The nanobody in this story covers a loop-rich surface on a perlucin-like protein from the scallop family. The patch includes a stretch of alanines with a tyrosine and a proline, a cluster of glutamates, and the beginning of the target's C-terminal tail. Every structure and binding outcome here is a prediction, with no affinity measurement behind it.

Target sequence: MADLRLFVPLFLWTILLGRCLSGCPDGSVVHSTSCYLFFNMRTSWSEAEFYCRLLNTNLLSIETVEEQTFIGNHLTREGSATFSADGLFWTGGTTLMTGGRWMWEAASYPLGYTAWSPGEPDTHSDQKRCLAMVFSKGFQWISSVCDHKHHFVCEASAFANIGGQSGGIVIG

Starting nanobody: DVQLQESGGGLVQAGGSLRLSCAASGSIFSFFVVGWWRQAPGKEREFVARIKGLVKPILADSVKGRFTISIDSAENTLALQMNRLKPEDTAVYYCFAYSLTRYWGQGTQVTVSS

The predicted pose of the binder on its target:
Amino acid sequence: MADLRLFVPLFLWTILLGRCLSGCPDGSVVHSTSCYLFFNMRTSWSEAEFYCRLLNTNLLSIETVEEQTFIGNHLTREGSATFSADGLFWTGGTTLMTGGRWMWEAASYPLGYTAWSPGEPDTHSDQKRCLAMVFSKGFQWISSVCDHKHHFVCEASAFANIGGQSGGIVIG
Amino acid sequence: DVQLQESGGGLVQAGGSLRLSCAASGSIFSFFVVGWWRQAPGKEREFVARIKGLVKPILADSVKGRFTISIDSAENTLALQMNRLKPEDTAVYYCFAYSLTRYWGQGTQVTVSS
């Protein structure tokens, strides 16, 4: 008769492998291929970027209308008193690295899809160098002074913690 | 250590096509964003195309409609299909990956003769 203890380690390994396949941190919202963390605290843009990096994430980059719509719908559902109708939310959009061109800070690449509110970004100010979404404008984008205190969204790949996709078990 | 290796560069006549590939030592899906940049002689390195996860690719305006970027999950490679090439597309093409740290390939030369 096979020893019952020989089967317990195998059973444990399959459970651990299943958990590693999600890759998203606790408290995150999974959508498509990304994990999102929504923070109700208000910080400067640089503080928000720092907090995202501490969590092995980046400030949100918005690549598609589907992603824009998902973020807006989620914040509307969850954003009752805490995120309120007057809330602003930092993203990774900035001109700080280039002195004038808007880029996503993570990986320093230019914007593709855009959702600027009418009249934005403000081309008459050299002080508004960071990109925020505005609750009261359907989460359309504005340029804002980077030292202002706003809520923020962090993002990571939903597959970031999946090591060795060749089917091996990875401990670590 | 992430290593990126490009292949598929070469000489082609204007109007022709080339397909670049980039093999990654780690899973291509684990990066936040992957893409291609290029640098022509005497010019700054410029953005060509990117993919964040499996979301719709973004291409530079100068190559929209001519270039396509894709990921081959079975081969664990990033590809750039370049059609209707012009002499202005002559450059060294770099594979690029990012996940908190930037990783560059060594580059592959593409030369488009008129």

Residues are numbered sequentially along each chain, without an antibody numbering scheme.

## Trial 1: R102G

R102G is predicted to make the nanobody bind much worse. In the starting design, this CDR3 arginine hydrogen-bonds to the target's S108. With glycine, no reliable pose emerges. Losing the side chain and loosening the backbone may both matter. The starting design stays.

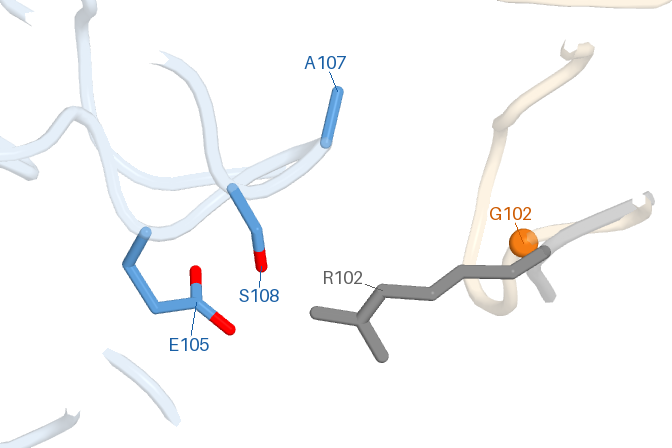
R102G near the target's E105, A107 and S108, with the old side chain in gray, the new residue in orange and target residues in blue. Each close-up shows one of several predicted models, with close polar atoms joined by dashes; the discussion ignores those that don't recur across predictions.

## Trial 2: L54Q and R102H

Following L54Q and R102H, the modelled complex is more stable. Histidine gives up the bond to the target's S108, instead resting against A107 and hydrogen-bonding to its backbone. In CDR2, L54 had packing and a backbone hydrogen bond with the target's T33, which glutamine only grazes. The histidine's fit is a plausible explanation, though neither swap is tested alone. Both carry forward.

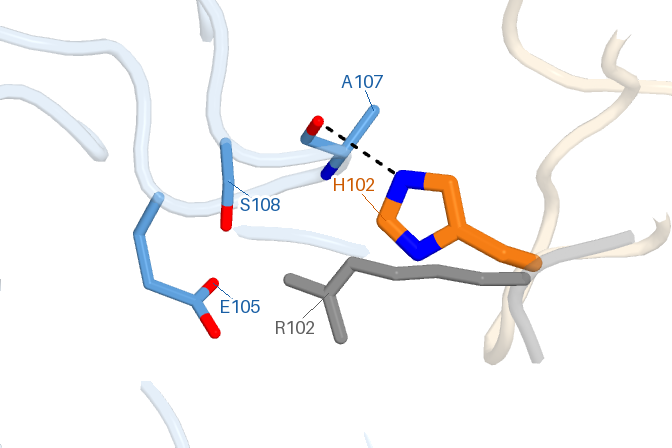
R102H beside the target's E105, A107 and S108.

## Trial 3: G53N and I58L

With G53N and I58L, the nanobody is predicted to bind more tightly. G53 offered a backbone hydrogen bond to the target's T33, whereas asparagine bonds to S34 and sits against S157, suitably polar neighbors. The swap at 58 moves a greasy side chain from the target's charged E63 to Y109 and G112. The pose shifts, and the nanobody's K52 gains a salt bridge to E63. Credit is hard to divide, and both swaps stay.

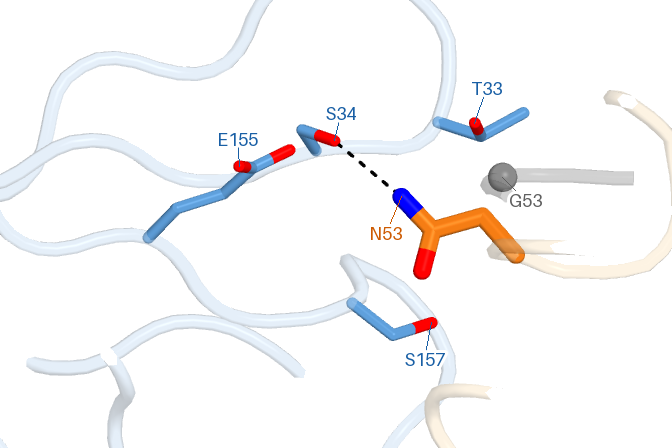
G53N among the target's T33, S34, E155 and S157.

## Trial 4: R50Q

R50Q makes predicted binding far worse. The CDR2 arginine lies against the target's Y109 and forms a salt bridge with E63. Glutamine keeps the tyrosine contact but, being neutral, loses the bridge. This suggests that the charge pairing matters, and R50 remains.

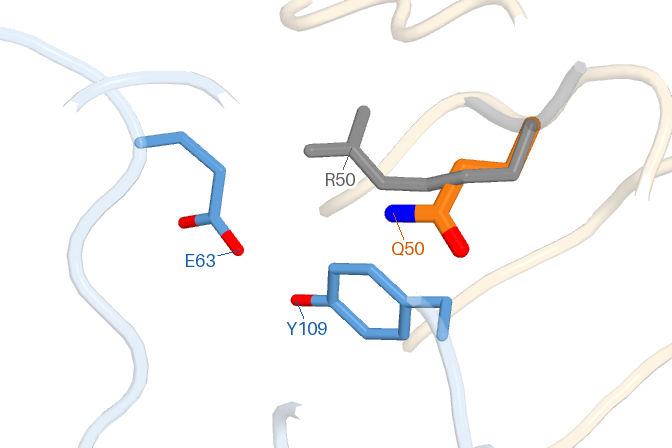
R50Q with the target's E63 and Y109.

## Trial 5: S30T and Y98H

After S30T and Y98H, the computed complex is less stable. Position 30 goes from no steady contact to brushing the target's A160. At 98, histidine still lies on the target's A106 and A107, but trades tyrosine's hydrogen bond to N58 for one to the A106 backbone. The nanobody's H102 also loses its backbone partner at A107. These CDR3 losses may explain the drop, and neither swap is kept.

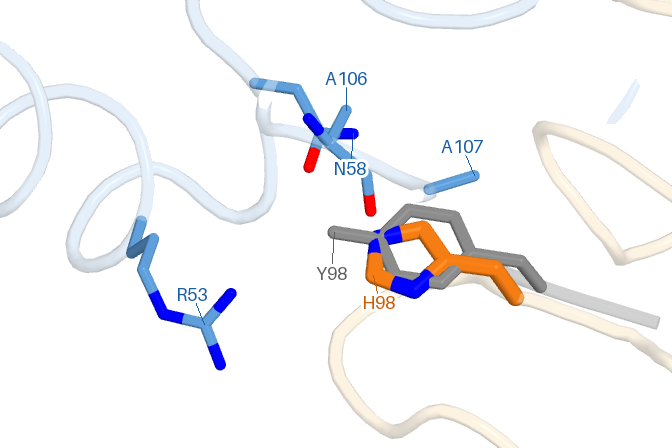
Y98H near the target's R53, N58, A106 and A107.

## Trial 6: F29I and V33M

With F29I and V33M, the model has the nanobody binding much less tightly. Both residues at 29 only skim the target's F159. V33 nestles against the target's A107 and Y109, and methionine adds A106, while the nanobody's K56 gains a salt bridge to E155. These additions don't explain the decline, and the pair is dropped.

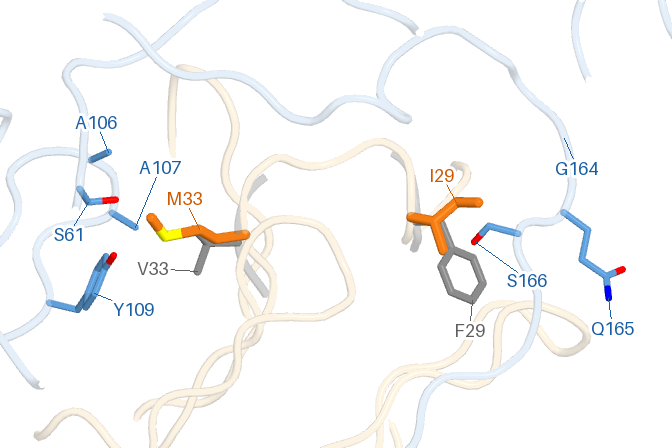
V33M and F29I, with target residues including A106, A107, Y109 and S166.

## Trial 7: V33Q

V33Q is expected to make binding much worse. Valine's contacts with the target's A107 and Y109 give way to a complex that cannot be placed with confidence. A longer, polar side chain probably suits this hydrophobic spot poorly. Valine stays.

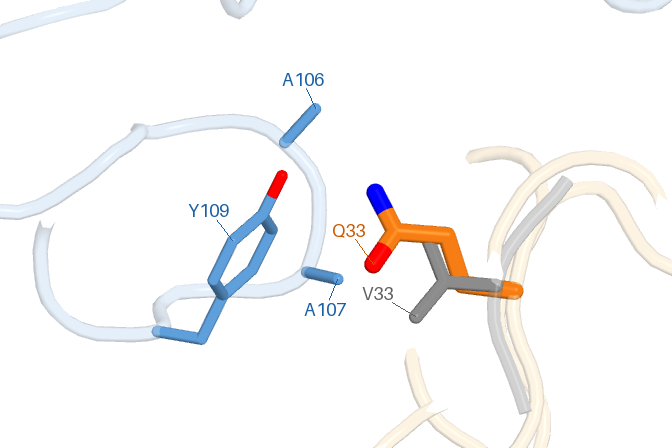
V33Q beside the target's A106, A107 and Y109.

## Trial 8: V33Q and Y98E

Following V33Q and Y98E, the predicted complex is far less stable, again without a dependable pose. Glutamate replaces a ring that covered the target's A106 and A107 and bonded to N58. Charge seems an awkward match for alanines, but V33Q alone already causes a large drop, so we learn little about Y98E. Both are discarded.

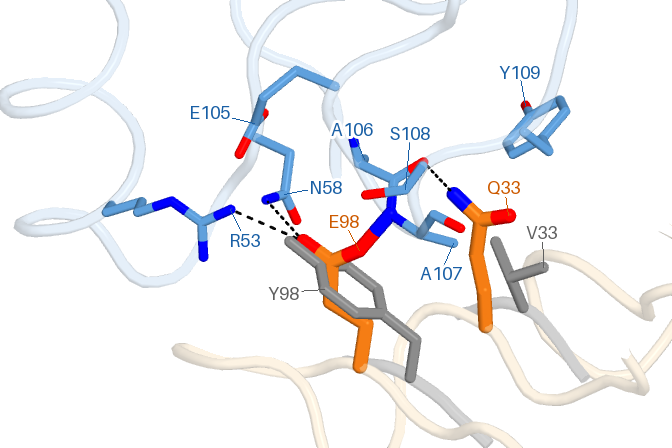
Y98E and V33Q, with target residues including N58, A106, A107 and Y109.

## Trial 9: S30G and F32Y

With S30G and F32Y, the nanobody appears to bind more tightly in the model. Tyrosine keeps phenylalanine's packing on the target's N58, E155 and A156, loses A106, and adds a hydrogen bond to E155, a natural partner for a hydroxyl. Position 30, previously without steady contact, just reaches the target's I169. The pose also shifts, so either swap could contribute. Both join the best design so far.

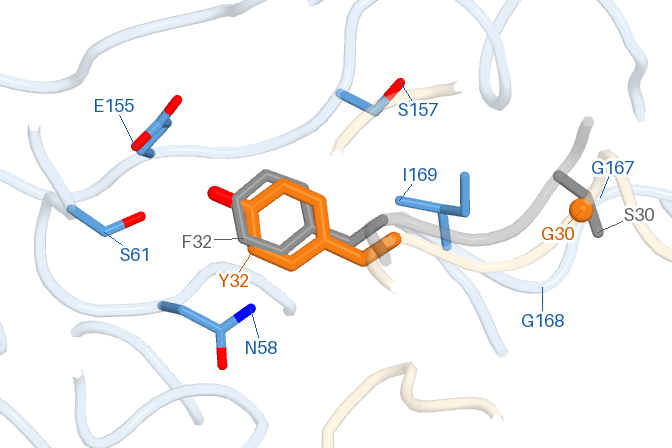
F32Y and S30G, with target residues including N58, E155, S157 and I169.

## Trial 10: K52R and N53R

K52R and N53R are predicted to make binding far worse. K52 forms salt bridges with the target's E63 and E155 and hydrogen-bonds to S61, while N53 bonds to T33, S34 and S157. The variant has no trustworthy pose. Two bulky, adjacent arginines may not fit this polar network, though either could be responsible. Neither is kept.

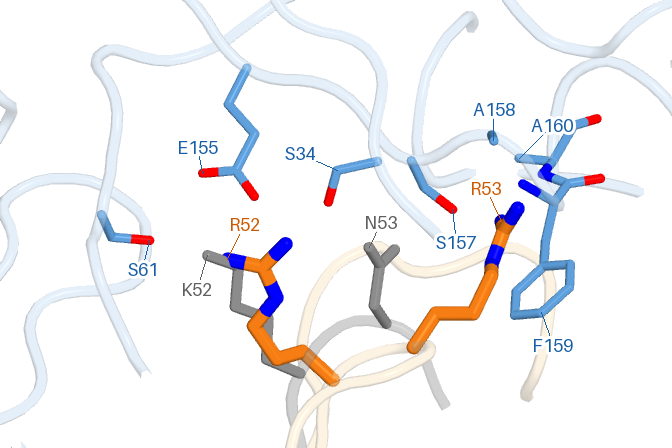
K52R and N53R laid onto the earlier design's pose, near the target's S34, S61, E155 and S157.

## Trial 11: L58Y and H102N

After L58Y and H102N, the modelled complex is much less stable. Position 58 leaves the target's Y109 and lies against G112. Asparagine at 102 scarcely reaches the target's A107, where histidine had both packing and a hydrogen bond. Each swap loosens the hold on the same loop, a likely reason for the drop, and both are set aside.

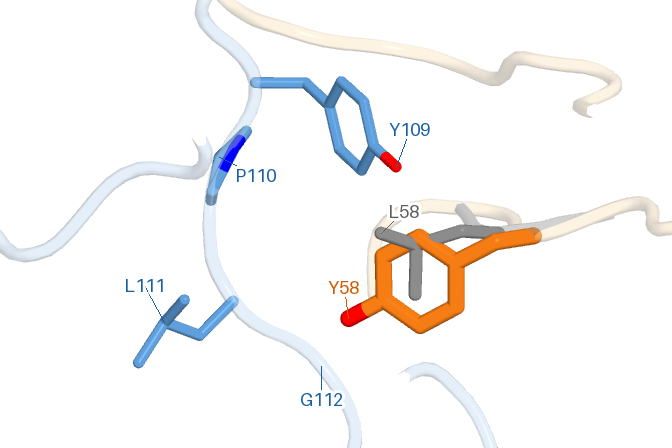
L58Y along the target's Y109, P110, L111 and G112.

## Trial 12: Q54R

With Q54R, the nanobody is predicted to bind about as tightly as before. The pose shifts, but arginine rests on the target's F159 just as glutamine does, and its charge forms no salt bridge. Glutamine stays.

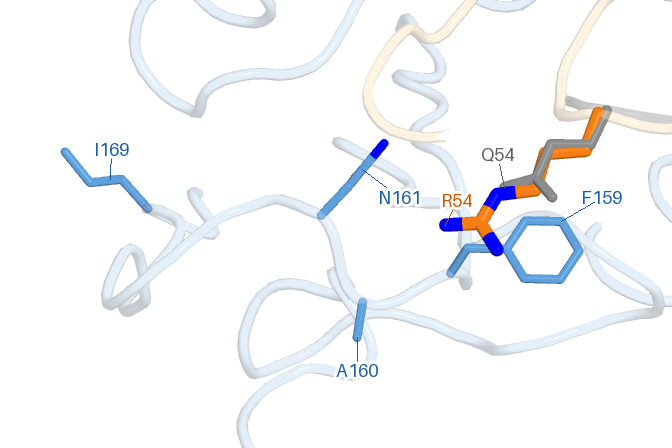
Q54R near the target's F159, A160, N161 and I169.

## Trial 13: S99N

S99N makes predicted binding better. The CDR3 serine only brushes the target's I169, and asparagine has no steady target contact, so the contacts don't account for the gain. The swap carries forward.

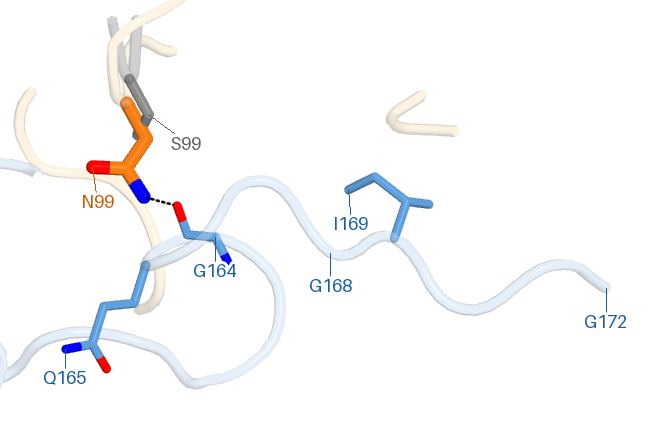
S99N with target tail residues including G164, Q165 and I169.

## Trial 14: K56L

Following K56L, the computed complex is more stable. Lysine makes only glancing contact with the target's T33, S34, E63 and E67, while leucine settles against E63 and T64. The nanobody's Y32 loses its packing on the target's N58, and K52 loses a bond to S61. Even beside glutamates, close packing seems to be worth more than a loosely placed positive charge. Leucine stays.

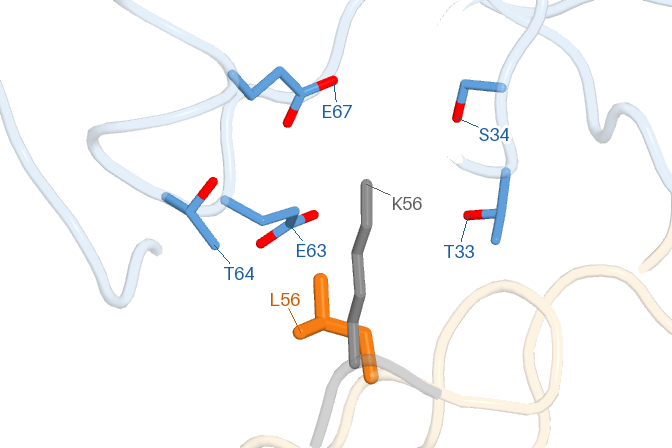
K56L among the target's T33, S34, E63, T64 and E67.

## Trial 15: V33W

With V33W, the nanobody is predicted to bind far less tightly. Tryptophan keeps valine's contacts with the target's A107 and Y109, adds N58 and A106, and hydrogen-bonds to Y109. However, the pose shifts: the nanobody's N53 and Q54 come off F159, and Y98 loses its bond to N58. The large ring probably pushes other contacts out of place, so valine is retained.

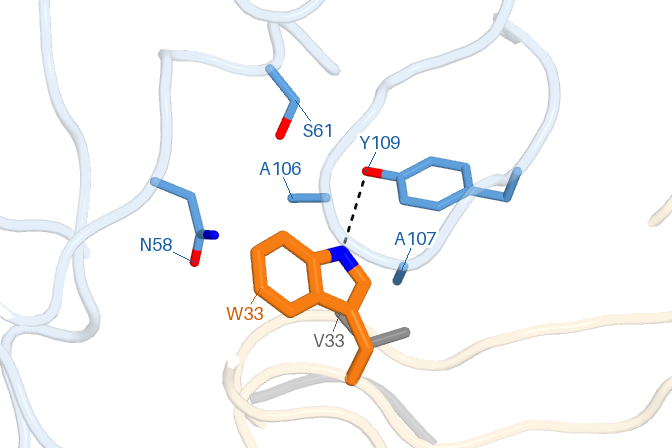
V33W against the target's N58, S61, A106, A107 and Y109.

## What this target wants

The best design overall comes from trial 14 and carries S30G, F32Y, G53N, L54Q, K56L, I58L, S99N and R102H. It is predicted to bind far better than the start, with a confidently modelled interface.

Final nanobody: DVQLQESGGGLVQAGGSLRLSCAASGSIFGFYVVGWWRQAPGKEREFVARIKNQVLPLLADSVKGRFTISIDSAENTLALQMNRLKPEDTAVYYCFAYNLTHYWGQGTQVTVSS

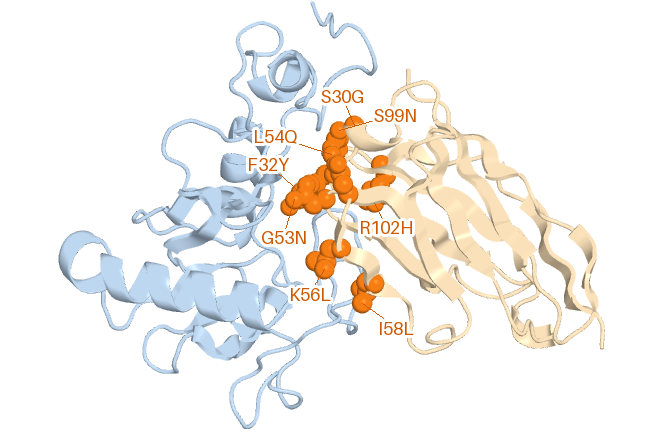
The final complex, with the target in pale blue, the nanobody in pale orange and side chains that differ from the start as orange spheres.

The predictions favor a close fit over the target's A106 to P110 loop. That means compact, hydrophobic V33, rings at Y98 and H102 that both pack and hydrogen-bond, and F47 and L58 against the target's Y109. Several of these choices were tested only in pairs, and F47 was never varied.

At the target's E63 and E155, the predictions favor positive charges that form salt bridges, supplied by the nanobody's R50 and K52, with leucine packing alongside at 56. The polar edge at the target's T33 and S157 suits the nanobody's N53, and F159 accepts either glutamine or arginine at 54.

The main things to avoid are a larger side chain at 33, losing the charge at 50, glycine at 102, and arginines at both 52 and 53. Extra contacts at one position are no guarantee of better predicted binding, especially when they come at the expense of others.